# Shaping a nanobody against a BrnT family toxin

The target is a BrnT family toxin from Polynucleobacter.

Target sequence: MKFIYDSAKNDSNIEKHGLPLSDAKLLDWSAAYSWVDQRKDYGEERRIALIPNNQRVYCVVYVESKNEIRIISLRKANSREVNFYEEKTN

Starting nanobody, numbered sequentially along the chain: DVQLVESGGGLVQPGGSLRLSCAASGRTHSHNAMGWFRQAPGKEREFIGAIVLLLPNIYYALSEKGRFTISRDNSKNTLYLQMNSLRPEDTAVYYCAAGGGALRRPGHADYWGQGTLVTVSS

Modelled complex:
């Protein structure tokens, strides 16, 4: 499975969230909780995942294809998302 | 949303083998894990094993390790449970489950099949 991203999105994510999109591959995806992002019609099936790393939960927006995961955004989860993650995974 | 249908249950002798299938349909990309649970009469539903679909990882309840094997046919969106060396205490209704994250307890499942009965008896 290959992680990819758009360079302009990566620059924007660093500016907005302080995180390069390449950091998404360092997260514990085996512990991810994910669902389809139904907030808009994006023209593709975007997914949201809540994923732990080092006692913190991150929120990742991505698109999955056959052998690739394209990262669209990466940020720290807020308190409501952390509580939701703990409820769904404990 | 997601519809899960188990099949392959039936009567089998002690020491025998059986393969269960779980076909997923509908919004098949709405979950990130699939797994197997079972419920014996008078008991609570117990975890057998599961797979996380994205970076696939298969894991089992410690008590079932070695006799049961989980596999998946991505082209058919079907999860399998191969059960070997069956014992009378394996008699139960076997359920397929799916959820957004790893499955280890019934509360982790967002979707359930209706179950398939396995009876292990002479």
């Amino acid at each position: 499975m290959k992680f990819i991203y758009d360079s302009a999105k990566n620059d924007s994510n660093i500016e907005k969230h302080g995180l390069p999109l390449s950091d998404a591959k360092l997260l514990d995806w085996s512990a991810a909780y994910s669902w389809v992002d139904q907030r808009k019609d994006y023209g593709e099936e975007r997914r949201i995942a809540l994923i732990p790393n080092n006692q913190r939960v991150y929120c990742v927006v991505y698109v999955e294809s056959k052998n690739e995961i394209r990262i669209i955004s990466l940020r720290k989860a807020n308190s409501r998302e952390v509580n939701f993650y703990e409820e769904k995974t404990n | 949303d997601v519809q899960l249908v188990e099949s392959g249950g039936g009567l089998v002798q002690p020491g025998g083998s059986l393969r269960l299938s779980c076909a997923a349909s509908g919004r098949t990309h709405s979950h990130n894990a699939m797994g197997w649970f079972r419920q014996a009469p008078g008991k609570e539903r117990e975890f057998i094993g599961a797979i996380v679909l994205l970076l696939p990882n298969i894991y089992y309840a410690l008590s079932e390790k070695g006799r049961f094997t989980i596999s998946r046919d991505n082209s058919k969106n079907t999860l399998y449970l191969q059960m070997n060396s069956l014992r009378p205490e394996d008699t139960a209704v076997y359920y397929c489950a799916a959820g957004g994250g790893a499955l280890r307890r019934p509360g982790h499942a967002d979707y359930w099949g209706q179950g398939t009965l396995v009876t292990v008896s002479s």

All structures and binding effects here are computed predictions, not experimental measurements.

## CDR1 and CDR3

What does H29→S/I58→T do to the starting binder? The pair is predicted to bind more tightly and becomes the incumbent, the design on which further substitutions are made. In CDR1, serine keeps the backbone hydrogen bond to target R47 and adds a hydrogen bond to target E45, while binder H108 stops resting against target N90. Position 58 in CDR2 has no steady contact either way. A hydroxyl suits a carboxylate, but neither substitution is tested alone.

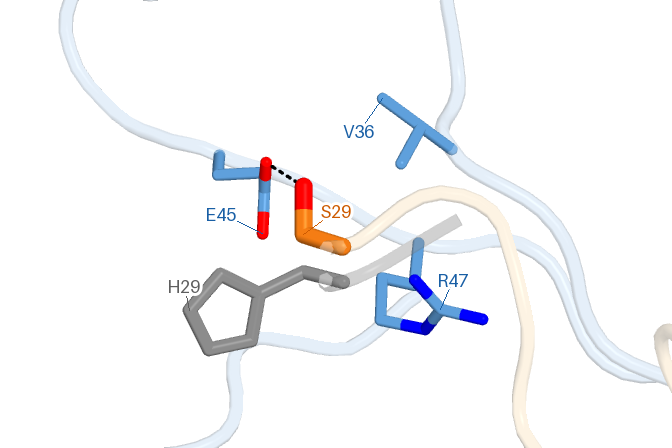
H29→S beside target V36, E45 and R47, with the old side chain gray, the new one orange and target residues blue. In every panel, a dashed line is a polar contact in that particular model; the description keeps to bonds found in a majority of the models.

How does H108→T fare in CDR3? Predicted binding is weaker, so histidine stays. Threonine lies against target K88 and T89 but lacks the hydrogen bonds to the backbone of target T89 and N90, perhaps because it is too short to reach.

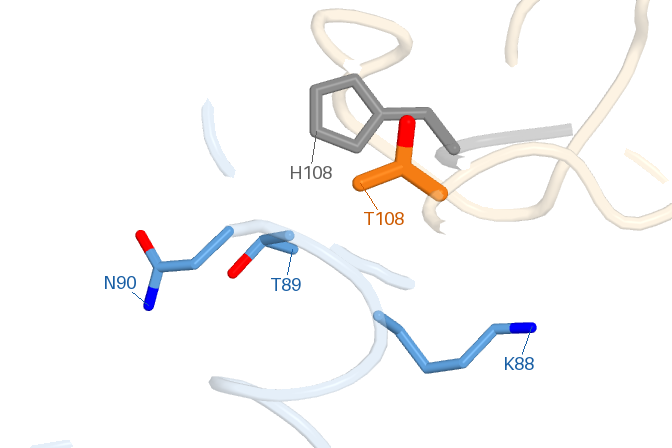
H108→T with target K88, T89 and N90.

What if two CDR3 glycines gain side chains, as in G100→Q/G101→I? The result is a far poorer predicted binder. G100 makes a backbone-to-backbone hydrogen bond with target S34, and G101 grazes target A32 and Y33. The variant cannot be placed reliably, so contacts cannot tell us which substitution is responsible.

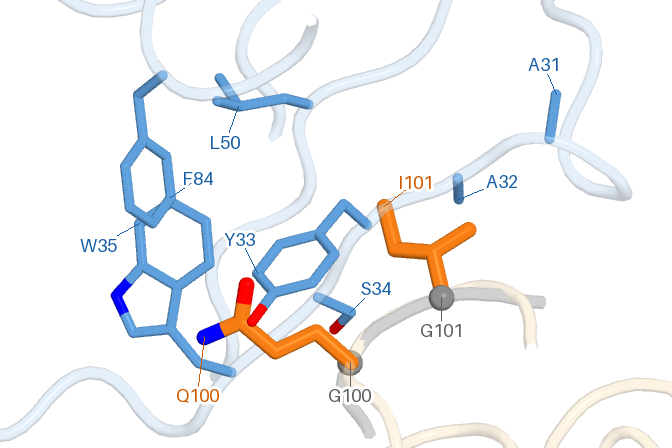
G100→Q/G101→I laid onto the incumbent's pose, near target A32, Y33, S34 and W35.

Does the extra methyl group of S29→T matter? Predicted binding is about the same, and serine remains. Threonine preserves the hydrogen bonds to target E45 and R47 and also rests against E45, suggesting that either small hydroxyl side chain serves.

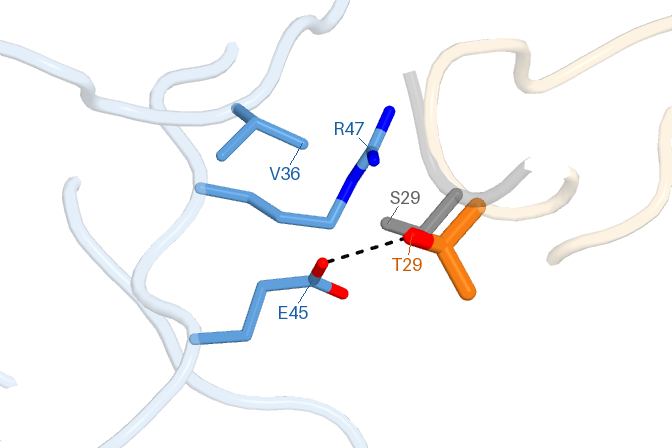
S29→T with target V36, E45 and R47.

And what about H31→T, further along CDR1? It brings a predicted gain and joins the incumbent. Both residues only brush target R47, so the contacts leave the improvement unexplained.

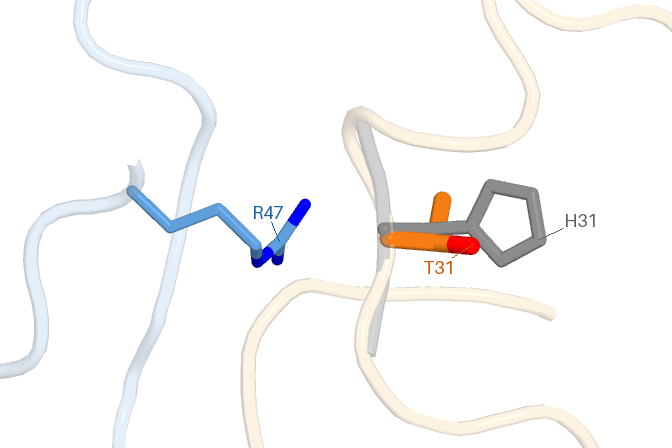
H31→T beside target R47.

## The target's strand and neighboring loops

What follows from L53→T/G100→I? This variant is predicted to bind far more weakly. In the incumbent, L53 of CDR2 has no lasting target contact, while G100 pairs with the backbone of target S34. That makes position 100 the likelier cause, but there is no dependable pose, and L53 could matter to the shape of its own loop.

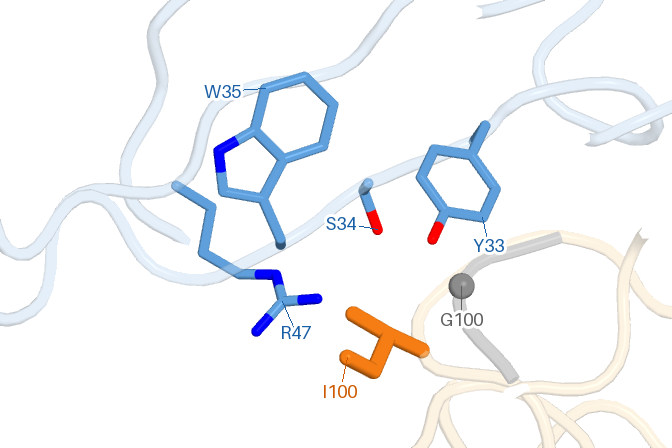
G100→I with target Y33, S34, W35 and R47.

How does CDR1 take R27→F/S29→T? The predicted loss is large, and the binder's placement becomes uncertain. The incumbent's R27 hydrogen-bonds to target Q38, which a phenylalanine side chain cannot do. Since S29→T alone is neutral in an earlier round, suspicion falls on the phenylalanine.

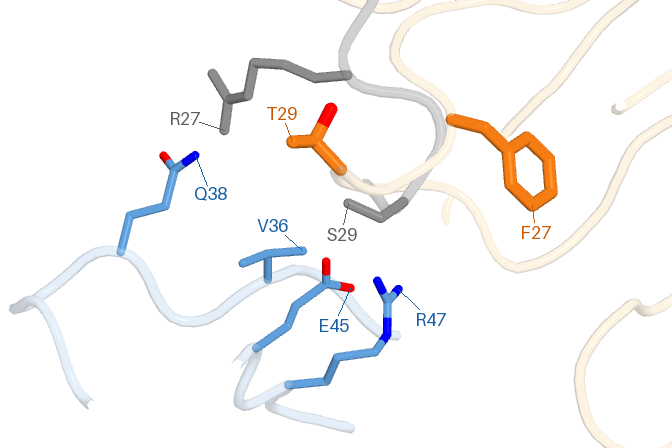
R27→F/S29→T with target V36, Q38, E45 and R47.

What does a negative charge do, through S30→E in the binder? Predicted binding hardly moves, and the incumbent stands. Like serine, glutamate only skims target S34, W35, V36 and R47, forming no salt bridge despite the nearby arginine.

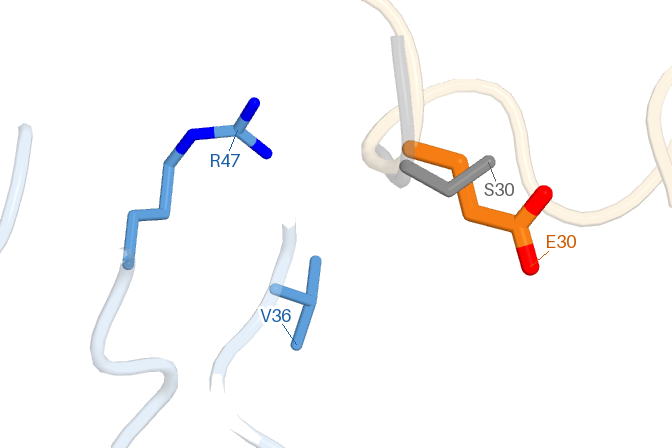
Binder S30→E with target V36 and R47.

What happens when R27→K exchanges one positive side chain for another? Predicted binding is essentially unchanged, and arginine is retained. The hydrogen bond to target Q38 fades to a marginal contact, so that bond by itself seems to contribute little.

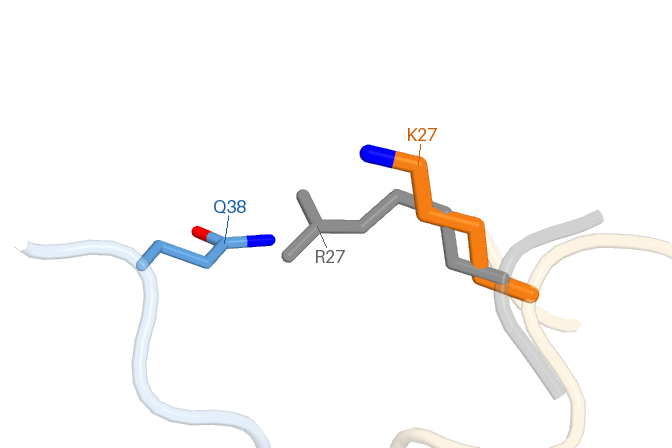
R27→K beside target Q38.

Where does L55→Y/G100→P lead? It is predicted to destabilize the complex. Tyrosine keeps leucine's contacts with target M1 and W29 but loses I69. Proline preserves the backbone bond to target S34 and leans on target Y33. Elsewhere, binder V52 and N57 meet target S30, while binder D110 loses its hydrogen bond to target Y33 and its salt bridge to target K88. Tyrosine may fit the nonpolar surface less well, though the two effects cannot be separated.

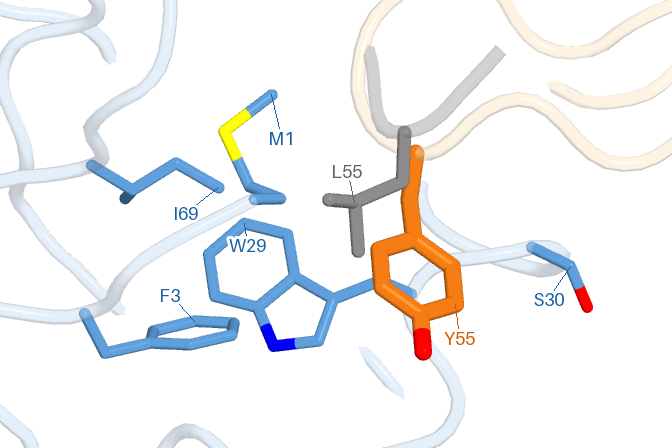
L55→Y among target M1, F3, W29, S30 and I69.

What of two aliphatic side chains, R27→L/G100→I? Predicted binding is much weaker. The original residues bond to target Q38 and S34, whereas the variant has no trustworthy pose. Both rounds containing I100 go badly, which hints that its branched side chain fits poorly, but neither isolates it.

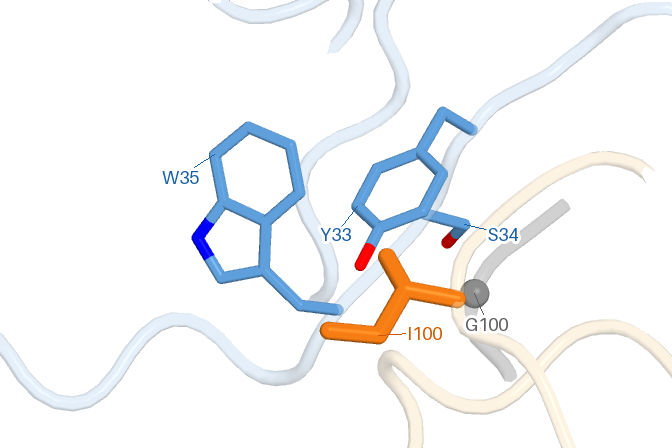
G100→I overlaid on the incumbent's pose, with target Y33, S34 and W35.

## Around target W29, S34 and R47

How does the complex respond to N32→R/L54→G? The pair is predicted to destabilize it greatly. Binder N32 rests on target S34; arginine instead forms a salt bridge with target E64 while pressing against the like-charged target R47. Binder L54 nestles among target W29, Y62, E64 and I69, but glycine scarcely reaches E64. Lost packing, repulsion or both probably outweigh the new bridge.

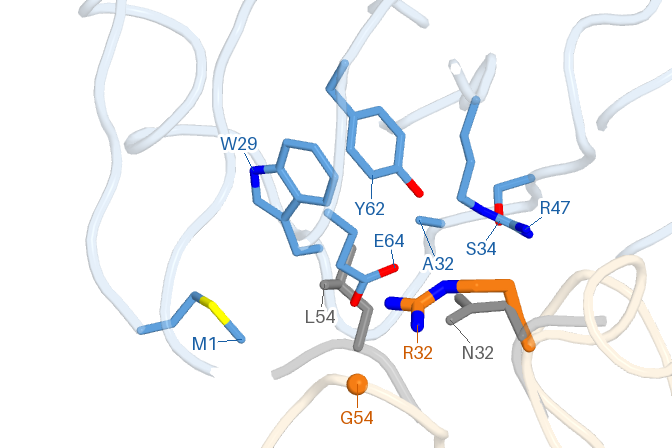
N32→R/L54→G with target residues including W29, S34, R47, Y62 and E64.

What should we expect of S29→F/G100→D? It is a much poorer predicted binder, with no reliable placement. Phenylalanine removes the hydroxyl that bonds to target E45, and aspartate brings a short, charged side chain to the backbone pairing with target S34. Either could be costly.

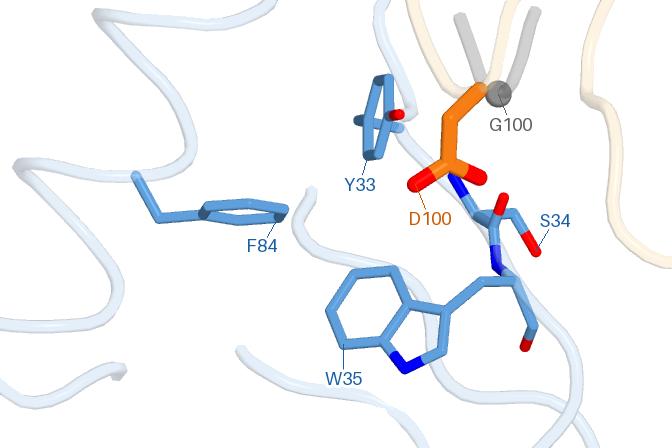
G100→D laid onto the incumbent's pose, with target Y33, S34, W35 and F84.

Does removing a binder side chain with S30→G make a difference? Predicted binding stays level, so serine is kept. The faint contacts with target S34, W35, V36 and R47 persist, and binder L55 gains contact with target F3. With glutamate also neutral, this position looks permissive.

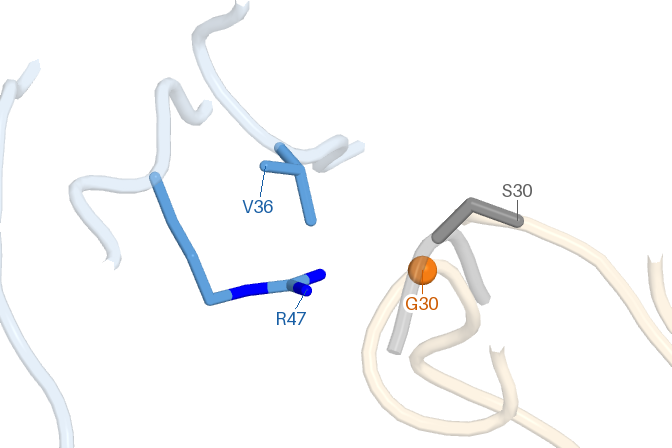
Binder S30→G with target V36 and R47.

What does L54→R do in CDR2? It causes a large predicted loss. Arginine lies against target E64 and forms a salt bridge with it, but gives up target W29, Y62 and I69 and approaches the positive target R47. The ion pair apparently cannot replace leucine's hydrophobic fit.

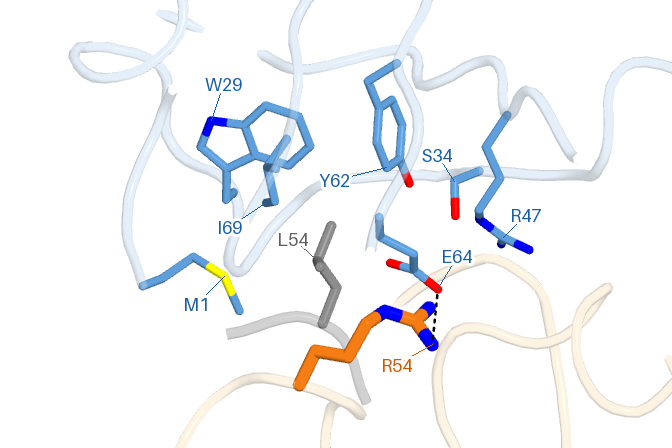
L54→R with target residues including W29, R47, Y62, E64 and I69.

## CDR3 and CDR2

How does G100→K compare with the incumbent? It is predicted to bind far more tightly and is carried forward. Lysine keeps the backbone bond to target S34 and adds packing against target Y33 and W35, plausibly by laying its flexible hydrocarbon stem along the rings. Binder V52 gains contact with target S30, and binder L55 with target F3, although binder D110 loses its links to target Y33 and K88. There is evidently room for a side chain here, so the earlier losses do not mean that glycine is required.

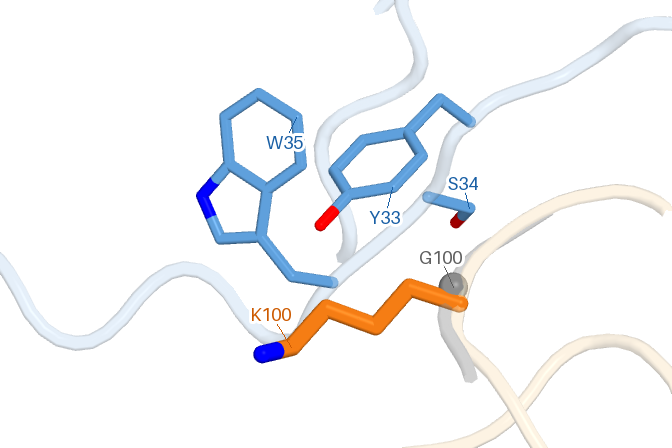
G100→K with target Y33, S34 and W35.

What comes of loosening CDR2 with P56→G? There is no appreciable change in predicted binding, and proline stays. Neither residue holds a steady target contact. Binder L54 loses contact with target Y62, and binder L55 with target M1 and F3, suggesting some tolerance in how the leucines sit.

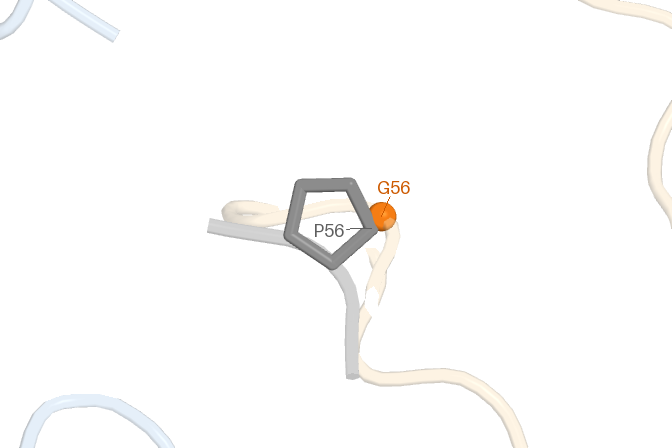
P56→G, with no target residue close enough to draw.

With K100 in place, how does L54→R fare? Predicted binding is again far weaker. Arginine pairs with target E64 but abandons W29, Y62 and I69, while binder L55 trades target F3 and I69 for target S30. No close approach to target R47 appears this time, which points to lost hydrophobic packing as the common cause.

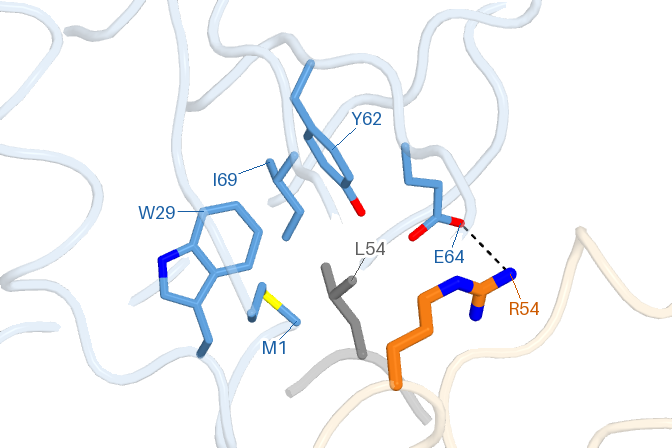
L54→R with target M1, W29, Y62, E64 and I69.

And what does lysine do in H108→K? The variant is predicted to bind much more weakly and is set aside. Histidine rests on target T89 and bonds to the backbone of target T89 and N90, whereas lysine yields no credible pose to inspect. Since both a shorter and a longer side chain do worse, the ring's geometry may be what matters.

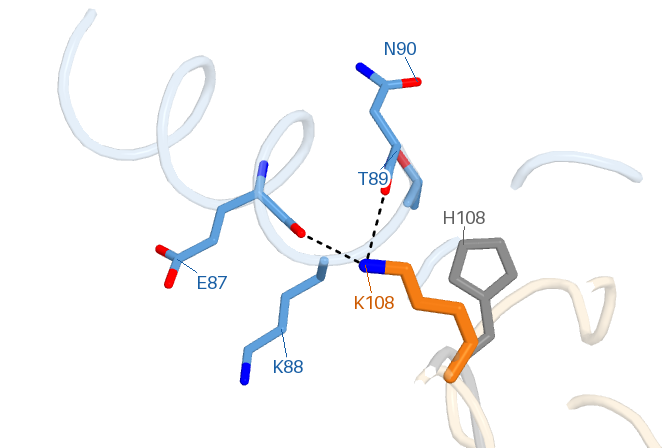
H108→K with target E87, K88, T89 and N90.

## The whole interface

The best design carries H29→S/H31→T/I58→T/G100→K. It is a far better predicted binder than the start, with a confidently modelled interface.

Its sequence: DVQLVESGGGLVQPGGSLRLSCAASGRTSSTNAMGWFRQAPGKEREFIGAIVLLLPNTYYALSEKGRFTISRDNSKNTLYLQMNSLRPEDTAVYYCAAGKGALRRPGHADYWGQGTLVTVSS

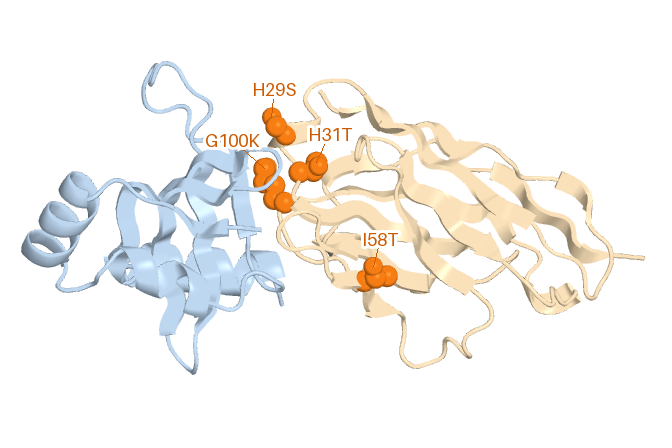
The final complex, with the target pale blue, the binder pale orange and side chains that differ from the start as orange spheres.

What, then, does this target want? In CDR2, the predictions favor leucines at 54 and 55, covering the largely hydrophobic patch around target W29 and I69, with V52 and N57 against target S30. In CDR3, they favor lysine at 100, whose backbone pairs with target S34 while its long side chain meets Y33 and W35. They also favor histidine at 108, which joins binder R105 in hydrogen-bonding to the target's C-terminal backbone. In CDR1, a small hydroxyl side chain at 29 suits target E45, and threonine is preferred to histidine at 31 for reasons the contacts do not show.

Binder positions 30 and 56 tolerate the substitutions tried, and 27 accepts either arginine or lysine. The predictions argue against trading L54's packing for a salt bridge, and against threonine or lysine at 108. Hydrophobic residues at 27, phenylalanine at 29, arginine at 32, glycine at 54, tyrosine at 55, and glutamine, isoleucine, proline or aspartate at 100 also deserve caution, though each is seen only alongside another substitution.